Client: The target is an Lrp/AsnC family transcriptional regulator from the DPANN group.

Target sequence: MEQNIDEKDRKILKVLEDHGEYTTRQIHKKTLIPPTTIHNRIRRMKKGDIIRKFTVELDDSKVGRGFSAYVLISANLQALKQKKKTQYDLAKEIRRMYFIERVDVVSGGTDLVAIVRVKDVEEFDKILLGKLQLLEGIEKTQSLIVIHKTQ

Starting minibinder: QPYTAAQVDHIKRVLERRARRNPAVEPDVIDLDPDGDSPILIYTANLDKSDPAAVARWKAAVAQ

Folding the sequences together gives this model.
Amino acid sequence: MEQNIDEKDRKILKVLEDHGEYTTRQIHKKTLIPPTTIHNRIRRMKKGDIIRKFTVELDDSKVGRGFSAYVLISANLQALKQKKKTQYDLAKEIRRMYFIERVDVVSGGTDLVAIVRVKDVEEFDKILLGKLQLLEGIEKTQSLIVIHKTQ
Amino acid sequence: QPYTAAQVDHIKRVLERRARRNPAVEPDVIDLDPDGDSPILIYTANLDKSDPAAVARWKAAVAQ
Repeated sequence: MEQNIDEKDRKILKVLEDHGEYTTRQIHKKTLIPPTTIHNRIRRMKKGDIIRKFTVELDDSKVGRGFSAYVLISANLQALKQKKKTQYDLAKEIRRMYFIERVDVVSGGTDLVAIVRVKDVEEFDKILLGKLQLLEGIEKTQSLIVIHKTQ
Repeated sequence: QPYTAAQVDHIKRVLERRARRNPAVEPDVIDLDPDGDSPILIYTANLDKSDPAAVARWKAAVAQ
């Protein structure tokens, strides 16, 4: 349970999660919360990093990023440790690569999971073997090709 | 939109062709349902960086 937001905040956030472009008036019509209150709540939530940014959701295929994969990454943690690096440092290096949408450090049988978005399978193979795989600390990758995005 | 069966087959053929052309790189395509209506693909790659000769061969192979 998030301890710094109340029920009015949750209603405002639910509308914004579906309609990030809505004005205070449009949120008011959906929530019946007074517009002045909505304005002050959004400002407070932005200042407090509850709302981190406003962004857009794109159709990746229409912007040249229609090929996606989840890449399961096994790291050589001892090799990283010898260079005084952690799996978190490795994740930061991976995140900077242009084809990486997201990377997380996970528990279980794999060390990191990345979402790769590129133009096509040819670009994917090129950046996987020629860029990602060569990064210090990466040992094995297993790529699950996205054949249907349900959103 | 989901990929068509033909598009998935194309992806499989591209990855398989590159895997077979680059034996020093040793990527592999695993089809979990080869007898089914569409392939279920995992593309794997492994590089032992404690072996400098393997790294050199990998770099040469992927530059081709």

Consultant: All structures and binding effects here are computed estimates, not measurements.

Client: Binder Y3 pairs backbones with target I147, rests against it, and hydrogen-bonds to the G66 backbone. Is Y3->L affinity-enhancing, affinity-reducing or affinity-neutral?

Consultant: Affinity-enhancing, by prediction, so it enters the parent sequence. Leucine keeps both I147 contacts and gives up the G66 bond. That bond seems dispensable here, though the contacts don't explain the gain.

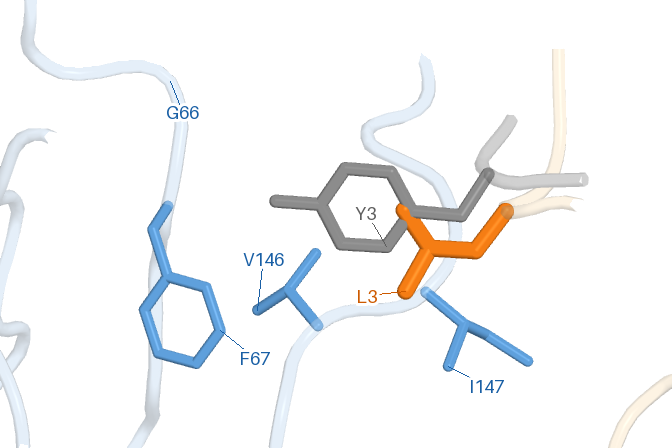
Y3->L near target G66 and I147, with the old side chain gray, the new one orange and target residues blue. Dashes in these pictures mark polar contacts in a single prediction; the text goes by what most predictions agree on, which may be fewer bonds.

Client: Binder L3 pairs with target I147, L41 with I145 and A45 with T141, while R18 salt-bridges D125 and touches L129. True or false: L3->M + R18->H + L41->Q + A45->L would favor binding.

Consultant: False; predicted binding drops sharply, and no reliable complex emerges. Leucine may crowd the strand pairing at 45, and histidine probably forfeits the salt bridge, but neither is tested alone.

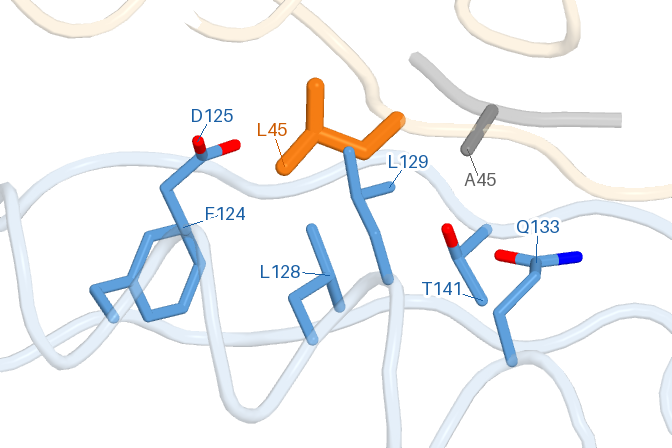
A45->L overlaid on the parent's pose, near target L128, Q133 and T141.

Client: I'm thinking about V14->A + V25->G + L41->M + L47->R. Binder V14 touches target V121 and E122, V25 has no stable partner, and L41 and L47 pair with I145 and E139. Worth it?

Consultant: Probably not; binding is predicted to fall steeply, leaving the binder's placement uncertain. Less hydrophobic surface at 14 and a new charge at 47 are both plausible causes.

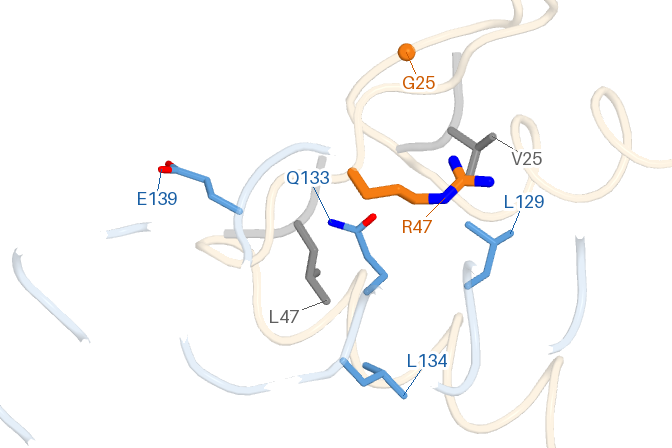
L47->R and V25->G overlaid on the parent's pose, near target L129, L134 and E139.

Client: Binder Q1 grazes target H148, and I11 sits against F67 and V121. Y43 hydrogen-bonds to D125, touches L128 and pairs with S143. How does Q1->A + I11->E + Y43->T alter recognition?

Consultant: Predicted recognition worsens greatly, with no trustworthy binding mode. Glutamate would bring charge to a hydrophobic patch, and threonine is probably too short to replace tyrosine's contacts.

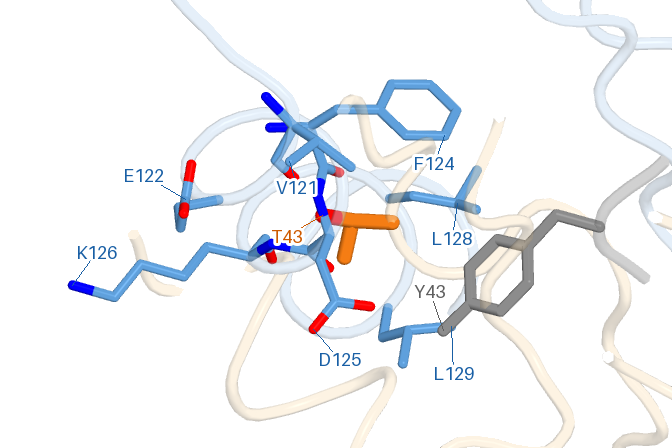
Y43->T overlaid on the parent's pose, near target D125 and L128.

Client: Binder H10 hydrogen-bonds to target E122, S38 brushes I147 and V62 touches L129. Does H10->Y + S38->A + V62->A strengthen the hold?

Consultant: No, modelled binding gets weaker. Y10 keeps the bond and packs against V121 and E122, but binder V14 loses E122. Both alanines retain their partners. Tyrosine may displace a useful contact, or A62 may cover L129 less fully.

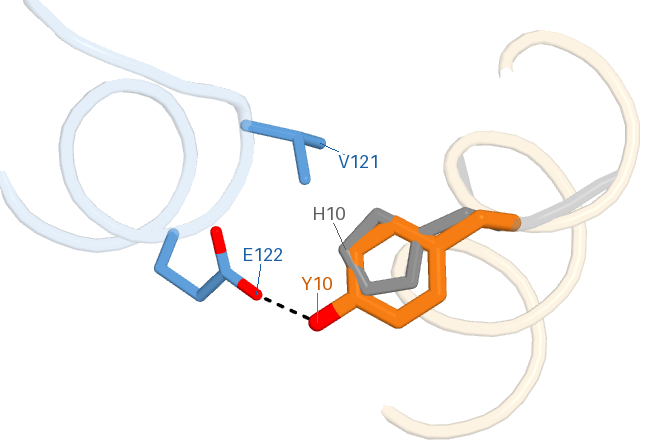
H10->Y beside target V121 and E122.

Client: Binder N46 lies against target K140. Does N46->R make the binder stickier?

Consultant: No, it is predicted to be about equally sticky, so the parent stays. Arginine forms a salt bridge with E139 but also sits near the positive K140, and the two effects may cancel.

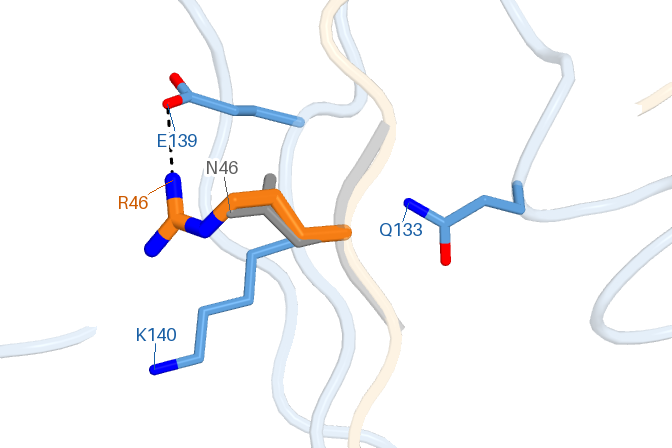
N46->R beside target E139 and K140.

Client: Binder I42 rests on target L144. How would you categorise I42->F?

Consultant: Affinity-reducing, in the prediction. Phenylalanine keeps L144 and also reaches Q142, so the contacts alone don't explain the decline. Isoleucine's branched shape may simply suit this strand better.

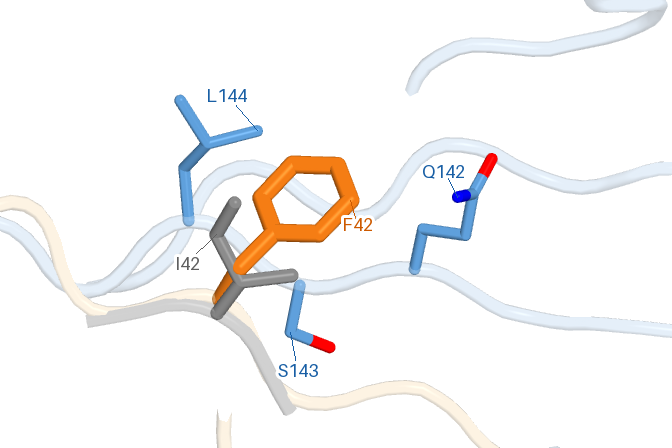
I42->F beside target Q142 and L144.

Client: Binder P2 skims target I147 and H148, P27 has no consistent contact, and N46 touches K140. True or false: P2->R + P27->T + N46->R would favor binding.

Consultant: True, as predicted, and all three join the parent sequence. R2 settles against H148, T27 against L129, and R46 salt-bridges E139. Binder L15 also gains D125. Since N46->R alone was neutral, the proline replacements probably contribute, perhaps by freeing the backbone to fit.

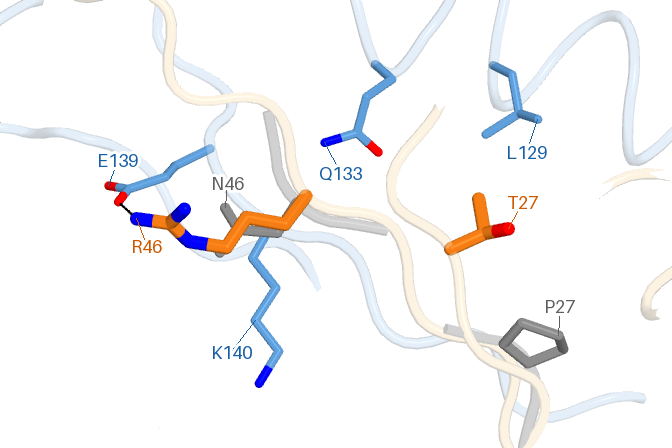
N46->R and P27->T near target L129, E139 and K140.

Client: Is V14->N + Y43->Q + L47->S + V62->H worth it? Binder V14 touches target V121 and E122, Y43 engages D125, L128 and S143, L47 pairs with E139, and V62 covers L129 and G130.

Consultant: Probably not; a large loss of binding is expected, and no dependable arrangement appears. Four largely hydrophobic side chains turn polar together, which could undermine both the interface and the binder's fold.

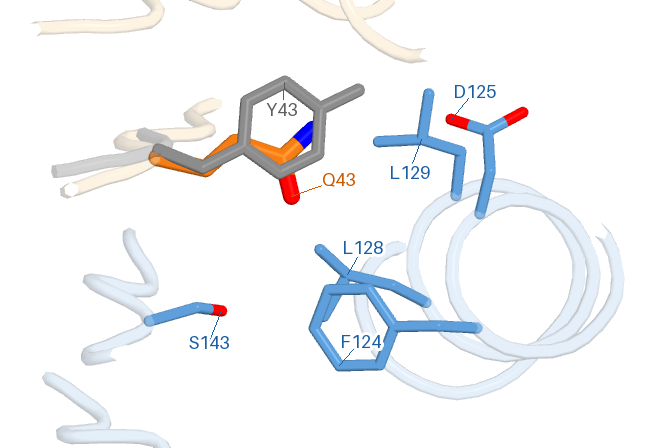
Y43->Q near target D125, L128 and S143.

Client: Binder Q1's backbone bonds to target H148, and L3 pairs with I147. R18 salt-bridges D125 and touches L129, while L41 only brushes S143 and I145. How does Q1->R + L3->Y + R18->Y + L41->F alter recognition?

Consultant: Predicted recognition improves, and this becomes the parent sequence. R1 keeps the H148 bond, Y3 regains G66, Y18 rests on D125 and F41 packs against I145. Binder R21 takes over the D125 salt bridge and V8 reaches I147, while I11, L15 and T44 lose V121, D125 and Q142 respectively. Better hydrophobic packing with a preserved charge pair may explain it. Tyrosine's return at 3 can't be credited, given that leucine did better earlier.

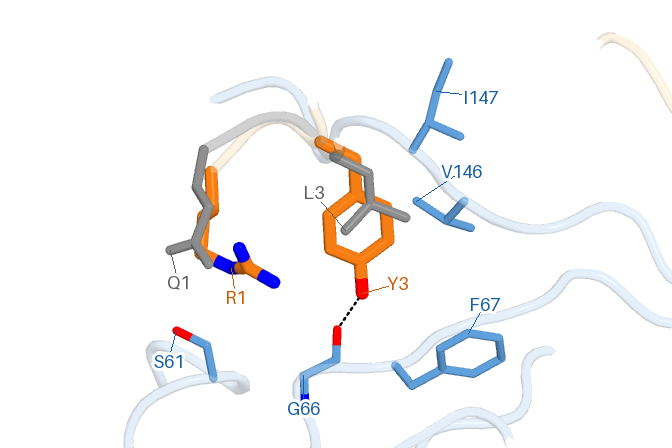
L3->Y and Q1->R near target G66, F67 and I147.

Client: Binder R21 salt-bridges target D125, V25 grazes L129, F41 touches I145 and R46 now lies against K140. Does R21->I + V25->K + F41->Y + R46->H strengthen the hold?

Consultant: No, computed binding gets much weaker. I21 and K25 find no lasting partners. Y41 keeps I145, H46 touches E139 and K140, and binder Y3 and I11 gain F67 and V121. Losing either arginine could outweigh those additions.

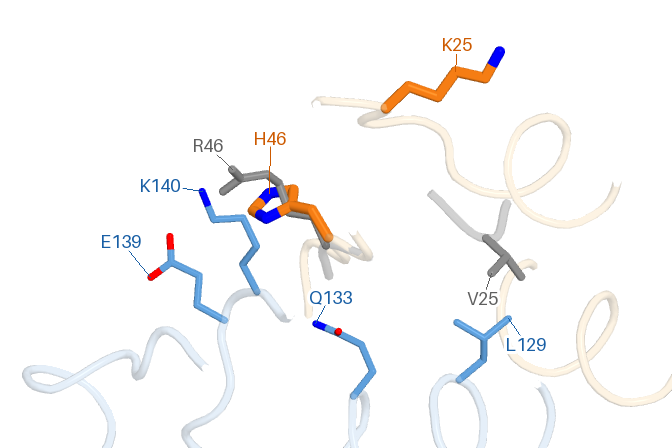
R46->H and V25->K near target L129, E139 and K140.

Client: Does R21->D alone, at the binder's salt bridge to target D125, make it stickier?

Consultant: No, less sticky by prediction. D21 makes no stable contact, although binder I11 regains V121. This single mutation suggests that the acidic D125 wants a positive partner.

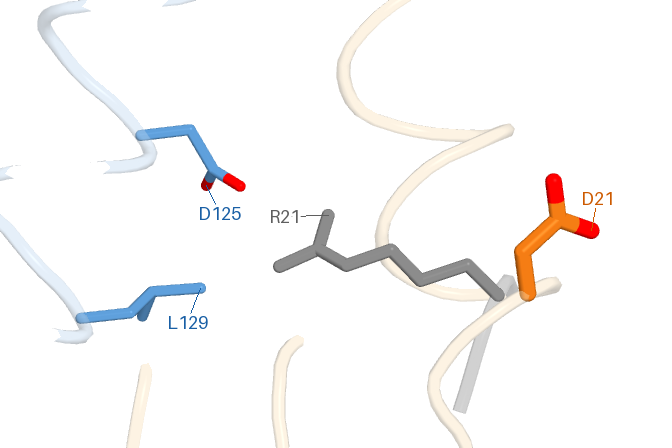
R21->D near target D125 and L129.

Client: Binder W58 hydrogen-bonds to the backbone of target L129 and nestles against L129, Q133 and L134. Which category fits W58->V?

Consultant: Strongly affinity-reducing, as modelled. Valine retains only L134, and binder T27 loses L129, though I11 picks up V121. Tryptophan probably matters because it offers both a broad surface and a ring NH for bonding, and valine has neither.

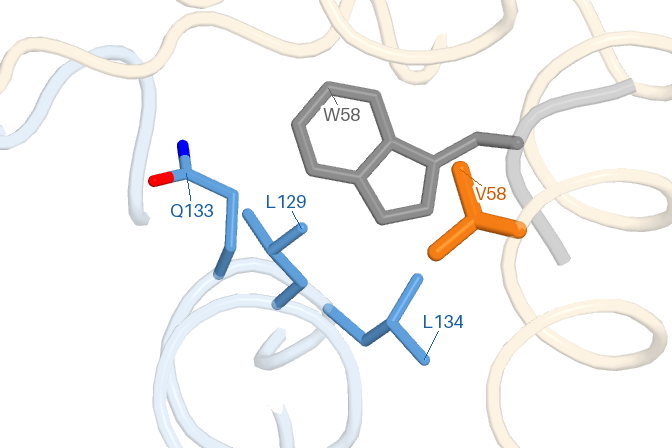
W58->V beside target L129, Q133 and L134.

Client: Binder R1's backbone bonds to target H148, D28 has no regular partner, and R46 touches K140. True or false: R1->S + D28->K + R46->N would favor binding.

Consultant: False; it is predicted to disfavor binding heavily. S1 merely skims I147 through K149, N46 skims Q133, E139 and K140, and K28 finds no partner. Binder R21 also loses its D125 salt bridge, so the grip seems to loosen in several places.

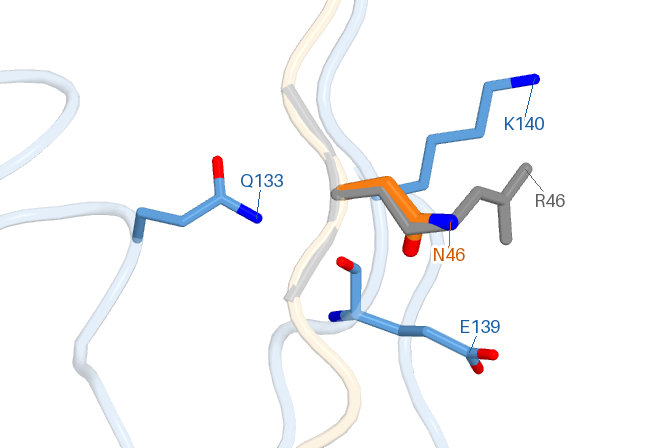
R46->N near target Q133, E139 and K140.

Client: I'm considering R1->F + R2->T + T27->W. Binder R1 and R2 contact target H148, and T27 touches L129. Worth it?

Consultant: Probably not; predicted binding falls a long way. Yet F1 keeps the H148 bond and pairs with K149, T2 hydrogen-bonds to H148, and W27 still touches L129. These contacts don't account for the loss.

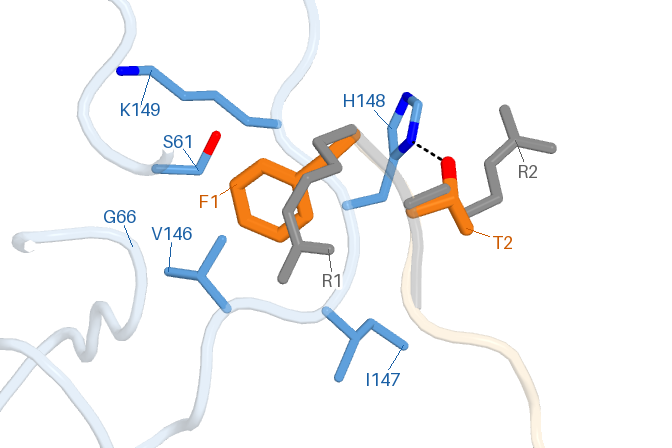
R1->F and R2->T near target I147, H148 and K149.

Client: Binder R21 salt-bridges target D125, and L47 pairs with E139. K49 touches L134 and bonds to the backbones of Q133, L135 and I138. How does R21->K + L47->Q + K49->E alter recognition?

Consultant: Recognition is expected to worsen severely, and no convincing complex forms. K49->E is a likely contributor, since lysine can donate hydrogen bonds to clustered backbone carbonyls that would repel glutamate. The other mutations may share the blame.

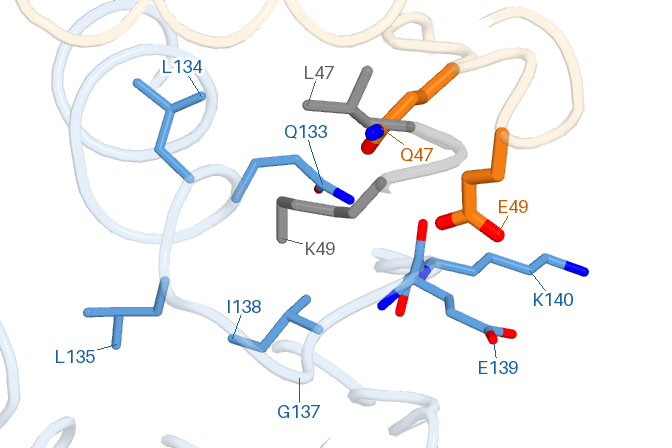
K49->E and L47->Q overlaid on the parent's pose, near target Q133, L135, I138 and E139.

Client: Binder V8 touches target I147, I11 touches F67, A45 pairs with T141 and R46 lies against K140. Does V8->I + I11->T + A45->S + R46->K strengthen the hold?

Consultant: No, predicted binding weakens. I8 keeps I147, T11 touches F67 and V121, S45 adds hydrogen bonds to Q133 and T141, and binder L47 gains Q133. K46 only grazes its neighbors. That looser contact, or the cost of burying hydroxyls, may offset the new bonds.

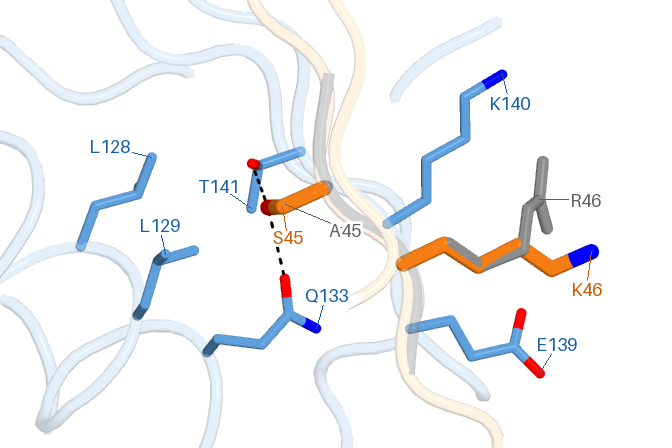
A45->S and R46->K near target Q133, K140 and T141.

Client: Binder R46 presses against target K140 despite their like charges. Does R46->L make the binder stickier?

Consultant: No, it is predicted to be far less sticky. Leucine removes the repulsion and touches both E139 and K140, so the contacts leave this unexplained. This charged surface may prefer a polar partner, which would fit asparagine and arginine performing alike earlier.

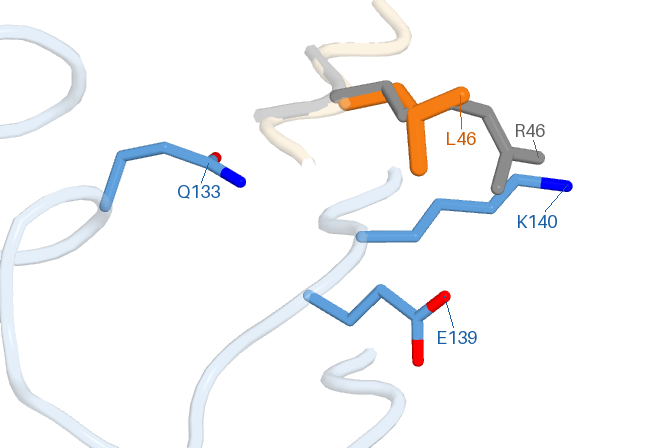
R46->L beside target E139 and K140.

Client: Binder I11 touches target F67, A45 pairs with T141, and Q64 has no persistent contact. How would you categorise I11->V + A45->E + Q64->R?

Consultant: Strongly affinity-reducing by prediction, with no credible docked structure. Glutamate may be too large and charged for position 45, though it isn't tested alone.

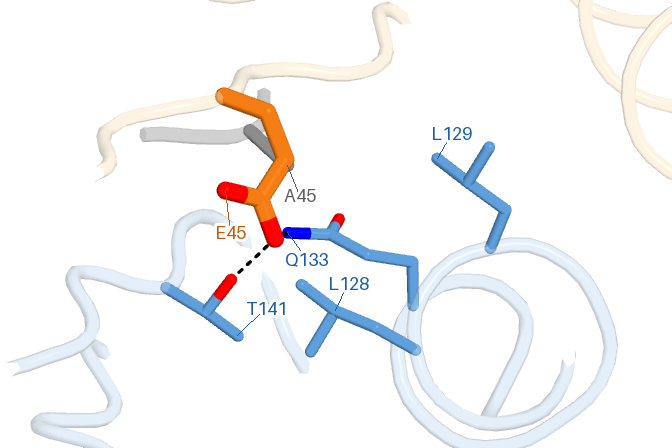
A45->E overlaid on the parent's pose, near target L128, Q133 and T141.

Client: Which design is best overall, and what does this target want?

Consultant: The best carries Q1->R + P2->R + R18->Y + P27->T + L41->F + N46->R, with tyrosine back at 3. It is predicted to bind far better than the start, through a confidently modelled interface.

Final sequence: RRYTAAQVDHIKRVLERYARRNPAVETDVIDLDPDGDSPIFIYTARLDKSDPAAVARWKAAVAQ

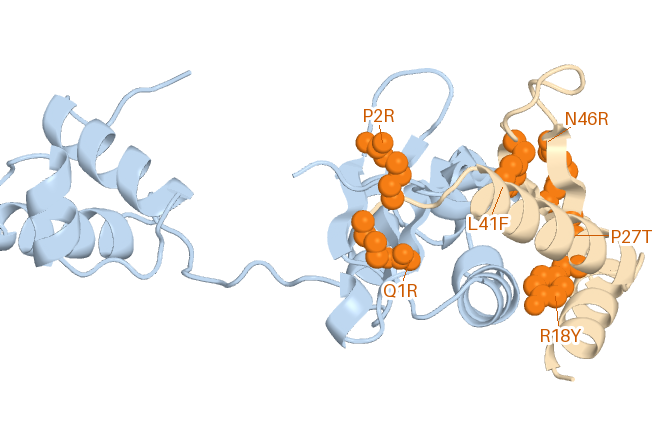
The final complex, with the target pale blue, the binder pale orange and side chains that differ from the start as orange spheres.

Consultant: The predictions favor a binder strand whose Y43, A45 and L47 pair with target S143, T141 and E139, with residue 3 pairing at I147. Hydrophobic binder side chains at 8, 11, 14, 15, 41 and 62 cover target I147, F67, V121, I145 and L129.

Single mutations support tryptophan at binder 58, arginine over aspartate at 21 facing target D125, isoleucine over phenylalanine at 42, and arginine over leucine at 46. Combined mutants suggest, less firmly, keeping tyrosine at 43, lysine at 49 and a small residue at 45. The predictions discourage making the hydrophobic contacts polar or shrinking residue 58, and extra contacts alone are no guarantee of improvement.